# Side-chain changes in a minibinder against a Psychrobacter HicB antitoxin

The binder covers a surface made of a helix, a short strand with its flanking loops, and the N-terminus of its target, a type II toxin-antitoxin system HicB family antitoxin from Psychrobacter (possibly a single domain of it). Every structure and outcome here comes from computational prediction, with no laboratory measurement.

Target sequence: MSNLYPAKFEECFTEVEHSIGPDYHISDGFVVTFRDVPEANTQGDTFIEAAEMAQDALQTAMEFYDEDNKPRPKPSAAIHGDVMIDINSEVQSD

Starting binder, 87 residues: DIDLEEIAEEIKDYVIEEVAEISPDVEVFVDAERSDSNEDKILVLVTLIDLDTDTPYSVASLMKSDSEDLIEKLKTLIELALEEAFQ

The predicted pose of the binder on its target:
């Protein structure tokens, strides 16, 4: 079964007000959303941190589904621009 | 001790071989980085760009650096992702 879920990474910007010039924007990290597992939405300060938080949130969500004896959400097909996130990178080691 | 550049190169070679069987006009980028917040994890990001449409498709694989058969696990994950991307 596929353990890859499509994620959308959106870069966030914070507007900084400037007392003598126009306001400007600075990068404020990434927000990660999963259309198939909305409770696993996360964010991070960098791309890799956002991906780490997203994987951890996915793993946690799947554990809750399993604990409740519910089927895990089925991943939808990826669309252009999606980043596929794997949830099983640690399951085989123990 | 793992070599991130060697891992990225081996994965890139693998993806190029697999993509050539599916679509000849895809550019492949692979990057491997160690997590700053969790030193035991690495991220391998594979990005495919369809040169005709200039559209990206990416797979992010986060794995423990001491995972058994790391390269083979990465290849398996990427193969599955490629099959889903090019159905």
């Amino acid at each position: 079964m596929s353990n890859l879920y499509p994620a959308k990474f959106e870069e966030c910007f914070t507007e900084v007000e400037h007392s003598i010039g126009p306001d400007y924007h600075i990068s404020d990290g990434f927000v990660v959303t999963f259309r198939d597992v909305p409770e696993a939405n996360t964010q991070g300060d960098t791309f890799i941190e956002a991906a780490e938080m997203a994987q951890d949130a996915l793993q946690t969500a799947m554990e809750f589904y399993d604990e409740d004896n519910k089927p895990r959400p089925k991943p939808s097909a990826a669309i252009h621009g999606d980043v596929m996130i794997d949830i099983n990178s640690e399951v085989q080691s123990d | 001790d793992i070599d991130l550049e060697e891992i990225a190169e081996e994965i890139k070679d693998y993806v190029i071989e697999e993509v050539a069987e599916i679509s000849p006009d895809v550019e492949v980028f692979v990057d491997a980085e160690r997590s700053d917040s969790n030193e035991d994890k690495i991220l391998v990001l594979v990005t495919l760009i369809d040169l005709d449409t200039d559209t990206p498709y990416s797979v992010a694989s986060l794995m423990k650096s001491d995972s058994e058969d790391l390269i083979e696990k990465l290849k398996t994950l990427i193969e599955l992702a490629l099959e889903e991307a090019f159905q």

The binder's third strand pairs with the target backbone from Gly81 to Met84. Its sheet also meets the target helix bearing Phe47, Ile48, Ala51 and Glu52, while its second helix lies near target Leu4. Each design modifies the best so far, called the incumbent, and is compared with it. All changes are to the binder.

## 1. Positions 41, 45 and 60

Lys41 to Glu, Leu45 to His and Ala60 to Pro give a large predicted loss. No reliable pose emerges, so only the old contacts offer clues. Lys41 forms a salt bridge with target Asp56, which glutamate could repel, and Leu45 rests against target Phe47. Ala60 bonds to the backbone of target Met84, and proline lacks the amide hydrogen used in strand pairing. Any of these could be responsible. The starting design remains the incumbent.

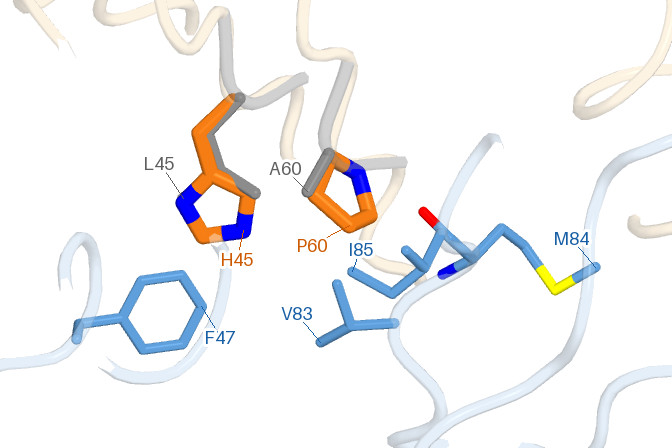
Ala60 to Pro and Leu45 to His, laid onto the starting pose near target Phe47 and Met84, with old side chains gray, new ones orange and target residues blue. In every panel, a dashed line is a polar contact in that particular model; the text counts only contacts that most of the models share.

## 2. Positions 55, 77 and 84

With Thr55 to Asp, Leu77 to Val and Glu84 to Gln, predicted binding is stronger. Asp55 keeps the contact with target His80, while Val77 retains target Asp86 but lets go of Leu4. Gln84 trades a hydrogen bond to target Ser2 for packing against Leu4. A neutral amide may suit that nonpolar neighbor, although no change is isolated. All three are carried forward.

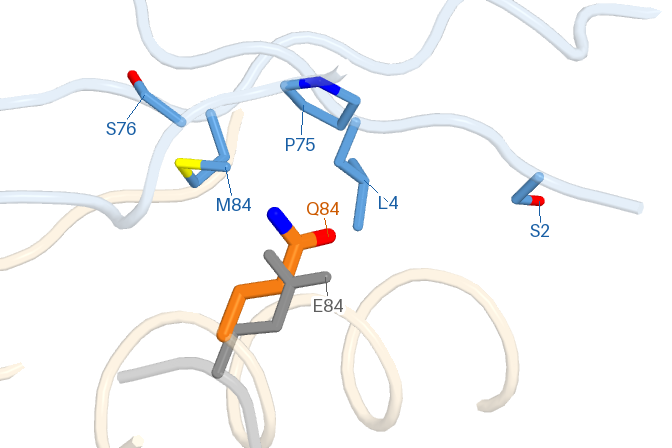
Glu84 to Gln, with target Ser2, Leu4 and Met84.

## 3. Positions 13, 43 and 56

Asp13 to Lys, Leu43 to Phe and Pro56 to Val bring a predicted gain. Phe43 adds target Ala51 to its contacts with Phe47 and Ile48, plausibly covering more of this nonpolar patch. Val56 keeps the backbone bond to target Gly81 and both touches and hydrogen-bonds to His80, perhaps using the amide hydrogen that proline lacks. Position 13 makes no lasting contact. Elsewhere, binder Glu33 reaches target Ile48, and binder Leu80 and Gln84 gain contacts with target Leu4. This design becomes the incumbent.

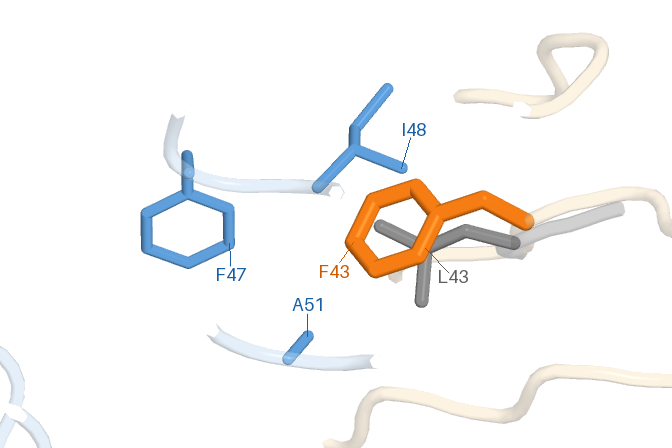
Leu43 to Phe beside target Phe47, Ile48 and Ala51.

## 4. Positions 41, 58 and 76

Lys41 to Arg, Ser58 to Met and Thr76 to Asp leave predicted binding about the same. Arg41 forms a salt bridge with target Asp56, which Lys41 now only grazes. Met58 preserves the backbone bonds to target Asp82 and Met84 and the contact with Val83, and position 76 stays off the interface. Binder Val59 and Lys73 lose their contacts, possibly offsetting the new bridge. The incumbent stands.

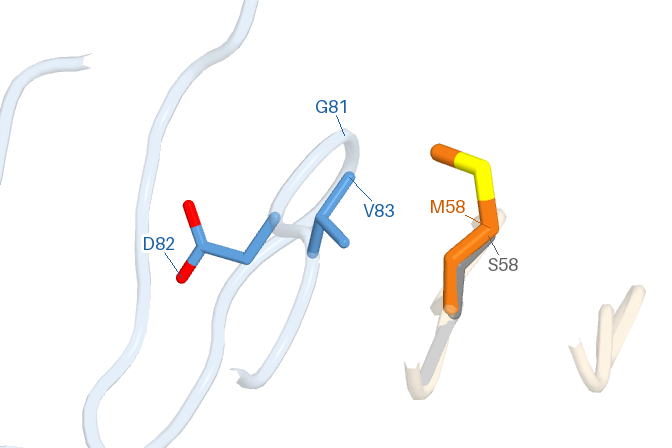
Ser58 to Met near target Gly81, Asp82 and Val83.

## 5. Positions 58 and 81

Predicted binding is essentially unchanged by Ser58 to Arg and Ala81 to Phe. Arg58 maintains the strand pairing, suggesting room for a long, flexible side chain. Phe81, in the second helix, touches target Met84 just as alanine does. Binder Asp36 gains a hydrogen bond to target Thr46, while Gln84 stops packing against target Leu4. Neither change is kept.

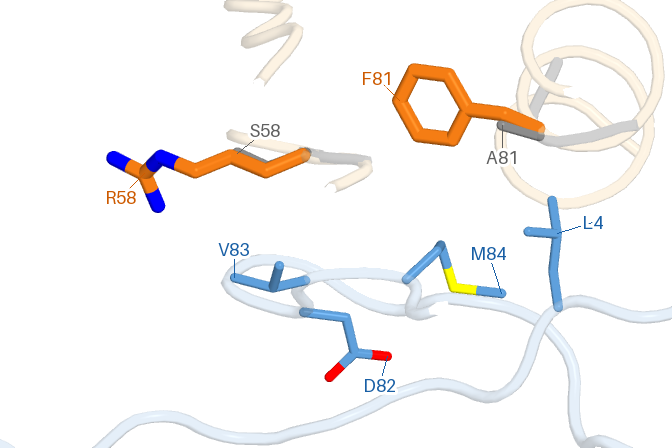
Ser58 to Arg and Ala81 to Phe, with target Leu4, Val83 and Met84.

## 6. Positions 33 and 57

Glu33 to Phe and Tyr57 to His make predicted binding weaker. Phe33, in the first strand, keeps the contact with target Ile48. Tyr57 lies against target Ala78 and Ile79, whereas the smaller, more polar histidine only brushes Asp82. Binder Asp55, Leu80 and Ala81 also lose contacts. Poorer packing against the target loop is a likely, though unisolated, cause. The incumbent is retained.

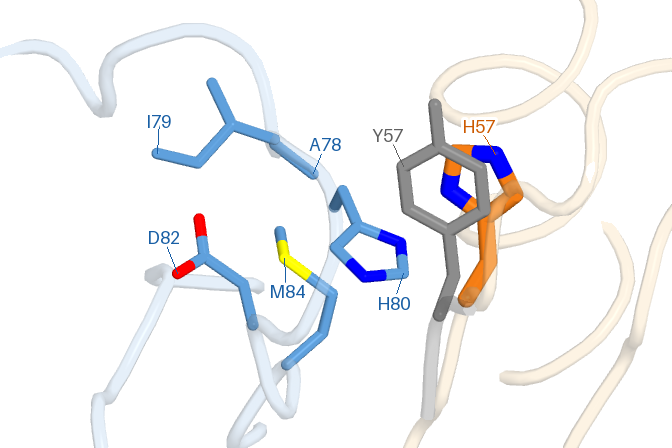
Tyr57 to His beside target Ala78, Ile79 and Asp82.

## 7. Positions 54, 58 and 81

A large predicted loss follows Asp54 to Asn, Ser58 to Thr and Ala81 to Lys. The complex has no dependable pose. Asp54 only skims target His80, so the other sites are stronger suspects. Threonine branches next to the backbone and might crowd target Val83, while lysine brings a charge toward nonpolar target Met84. The design is dropped.

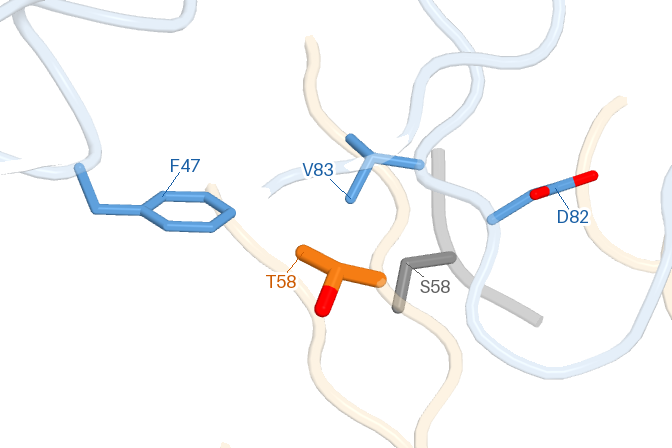
Ser58 to Thr near target Phe47, Asp82 and Val83.

## 8. Positions 55, 62 and 66

Asp55 to Ser, Leu62 to Phe and Asp66 to Ser have no clear effect on predicted binding. Phe62 extends leucine's contacts with target Ala51 and Glu52 to Ile48 and Gln55, and its backbone bonds to Asn88. Ser55 largely withdraws from target His80, and loop position 66 has no steady partner. These effects may cancel, and the incumbent stays.

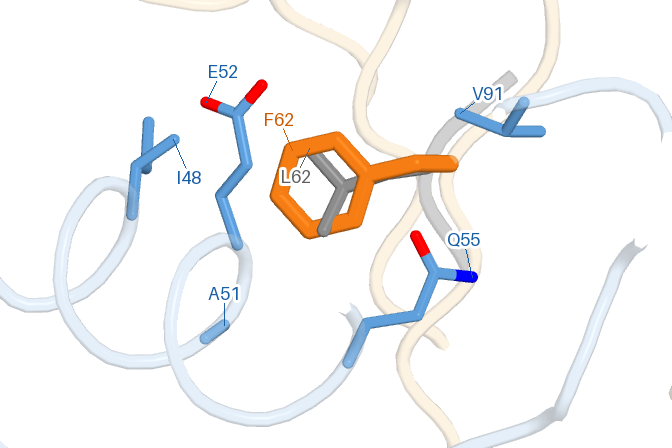
Leu62 to Phe against target Ile48, Ala51, Glu52 and Gln55.

## 9. Positions 43, 59 and 62

Phe43 to Leu, Val59 to Leu and Leu62 to Phe yield neither a predicted gain nor a loss. Leu43 holds only target Ile48, giving up Phe47 and Ala51, while Phe62 adds Gln55. Leu59 touches target Met84 as valine does, and binder Lys73 loses its salt bridge to target Glu90. The ring at 62 may compensate for the one removed at 43. Nothing is carried forward.

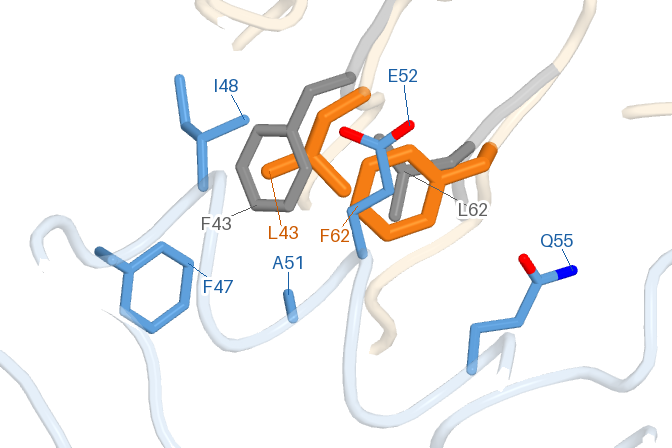
Leu62 to Phe and Phe43 to Leu along target Phe47, Ile48, Ala51, Glu52 and Gln55.

## 10. Positions 43, 56 and 84

After Phe43 to Met, Val56 to Glu and Gln84 to Glu, predicted binding holds level. Met43 covers target Phe47 and Ile48 but not Ala51. Glu56 keeps both backbone bonds without packing against target His80. Glu84 exchanges target Ser2 and Leu4 for Met84. The thinner contacts do not explain the even result, which cautions against crediting Gln84 alone for the predicted gain in design 2. The incumbent continues.

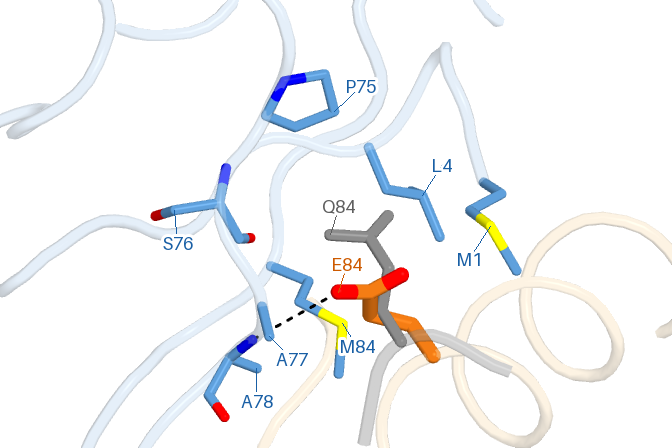
Gln84 to Glu, with target Met1, Leu4 and Met84.

## 11. Positions 43, 57 and 73

Phe43 to Leu, Tyr57 to Phe and Lys73 to Arg produce no appreciable predicted change. Phe57 keeps target Ala78 and Ile79, suggesting that tyrosine's hydroxyl is dispensable. Leu43 loses target Ala51, and Arg73 only grazes target Glu90 in place of the salt bridge, so neither contact appears essential. The changes are set aside.

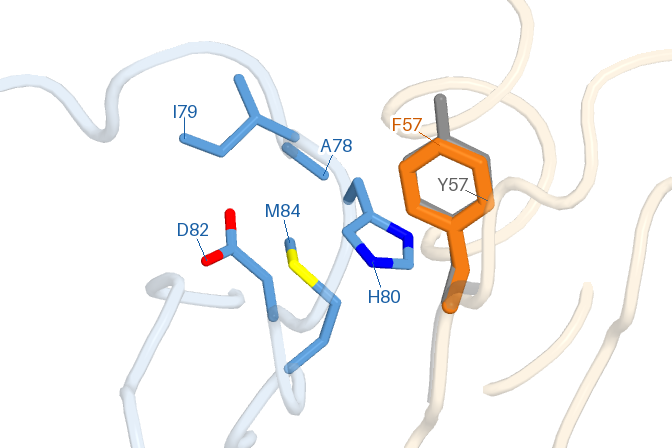
Tyr57 to Phe beside target Ala78, Ile79 and His80.

## 12. Positions 58, 62 and 64

With Ser58 to Met, Leu62 to Phe and Lys64 to Asn, predicted binding matches the incumbent's. Met58 again preserves the pairing, and position 64 remains marginal to target Glu90. Phe62 adds target Ile48 and Gln55, but wider coverage of the helix again comes without a net advantage. The incumbent is unchanged.

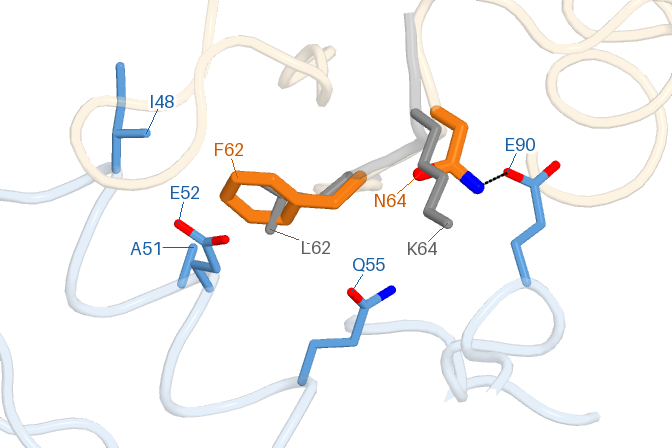
Leu62 to Phe and Lys64 to Asn, with target Ile48, Gln55 and Glu90.

## 13. Positions 56, 58 and 81

Predicted binding is much weaker with Val56 to Asn, Ser58 to Trp and Ala81 to Val. Asn56 keeps valine's contacts, Trp58 retains the pairing and adds target Gly81, and Val81 adds target Leu4. However, binder Gln84 loses its hold on target Leu4, and Val59 leaves target Met84. The rigid indole or branched valine may shift the packing, but the contacts do not account for so large a decline. The design is discarded.

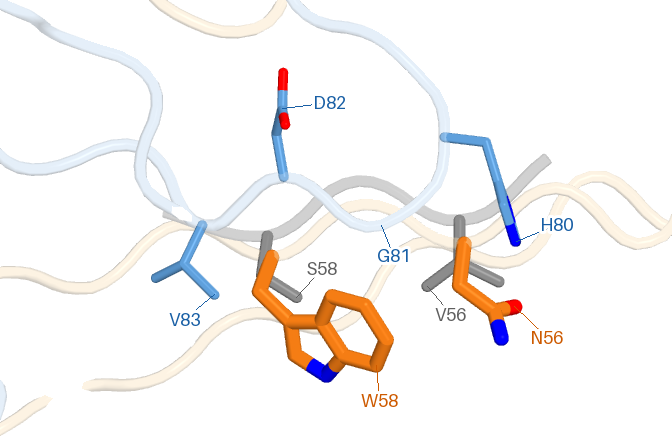
Ser58 to Trp and Val56 to Asn along target His80 to Val83.

## 14. Positions 33 and 87

Glu33 to Met and Gln87 to Ala are neutral for predicted binding. Met33 touches target Ile48 as glutamate does, suggesting that this contact needs no charge. The C-terminal position 87 has no regular partner in either form. The incumbent stays.

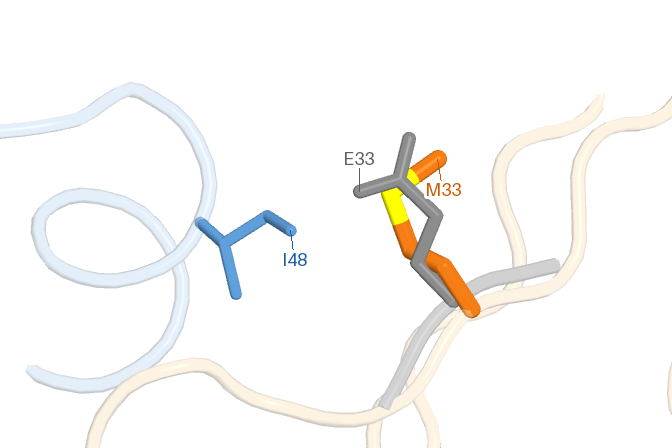
Glu33 to Met beside target Ile48.

## 15. Positions 60, 81 and 87

Ala60 to Asp, Ala81 to Trp and Gln87 to Ser cause a large predicted loss. No trustworthy pose is obtained. Aspartate may bury a charge where Ala60 pairs with target Met84, and tryptophan may exceed the space that accepts phenylalanine at 81. Position 87, off the interface, is a less likely cause. None is kept.

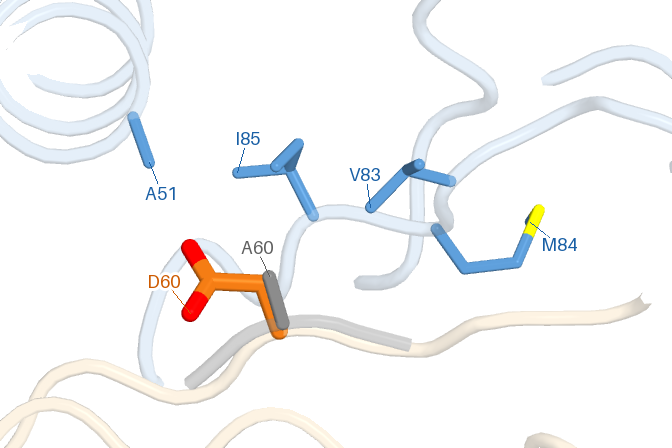
Ala60 to Asp near target Ala51, Val83, Met84 and Ile85.

## 16. Positions 57 and 85

Tyr57 to Phe and Ala85 to Ile make predicted binding stronger. Phe57 retains target Ala78 and Ile79. At the end of the second helix, Ile85 packs against target Ala78 and Met84, which alanine scarcely reaches. Binder Ala81 shifts from target Met84 to Leu4, while binder Val59 and Leu80 lose their contacts with those two. Since Phe57 also appears in the neutral design 11, filling of a nonpolar gap by Ile85 is the likelier cause, though it is not tested alone. Both are kept.

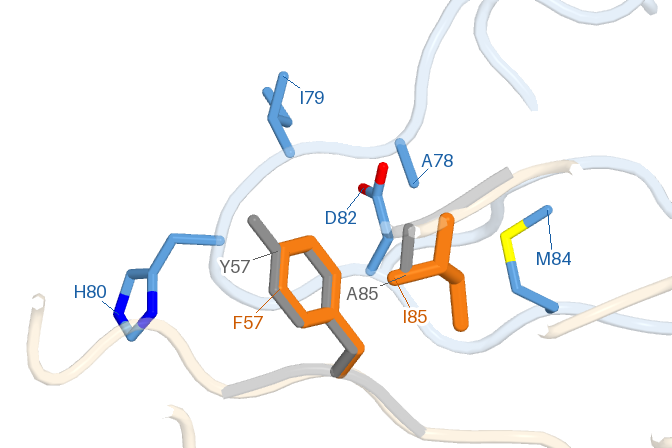
Tyr57 to Phe and Ala85 to Ile around target Ala78, Ile79 and Met84.

## What the predictions favor

Design 16 is the best overall, with a confidently modelled interface and much stronger predicted binding than the start. It combines the changes from designs 2, 3 and 16.

Final binder: DIDLEEIAEEIKKYVIEEVAEISPDVEVFVDAERSDSNEDKIFVLVTLIDLDTDDVFSVASLMKSDSEDLIEKLKTVIELALEQIFQ

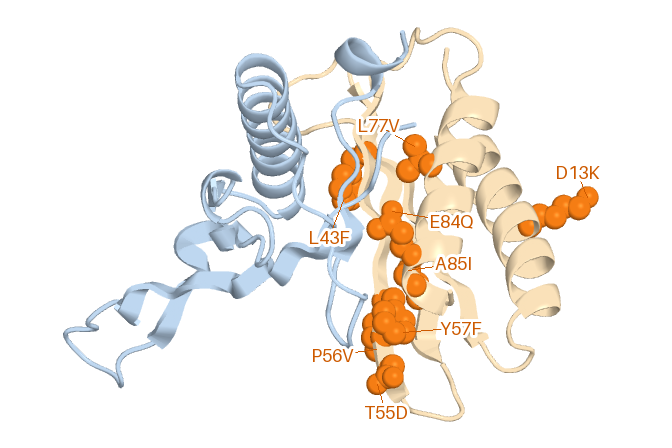
The final complex, with the target pale blue, the binder pale orange and side chains that differ from the start as orange spheres.

The predictions favor an intact strand pairing through binder positions 56, 58 and 60, with nonpolar packing on either side. Against the target helix, they favor Phe43, with leucine or methionine tolerated, Leu45, and leucine or phenylalanine at 62. Binder Ser35, Ser37 and Lys41 supply polar partners for target Glu52. On the other side, they favor phenylalanine or tyrosine at 57 against target Ala78 and Ile79, and isoleucine at 85 against target Ala78 and Met84. Binder Ala81 and Gln84 cover target Leu4.

Position 58 accepts serine, methionine or arginine, and 81 accepts alanine or phenylalanine. The substitutions to avoid, each seen only alongside other changes, are chiefly proline or aspartate at 60, threonine or tryptophan at 58, lysine, valine or tryptophan at 81, and histidine at 57. Glutamate at 41 and histidine at 45 are also suspect.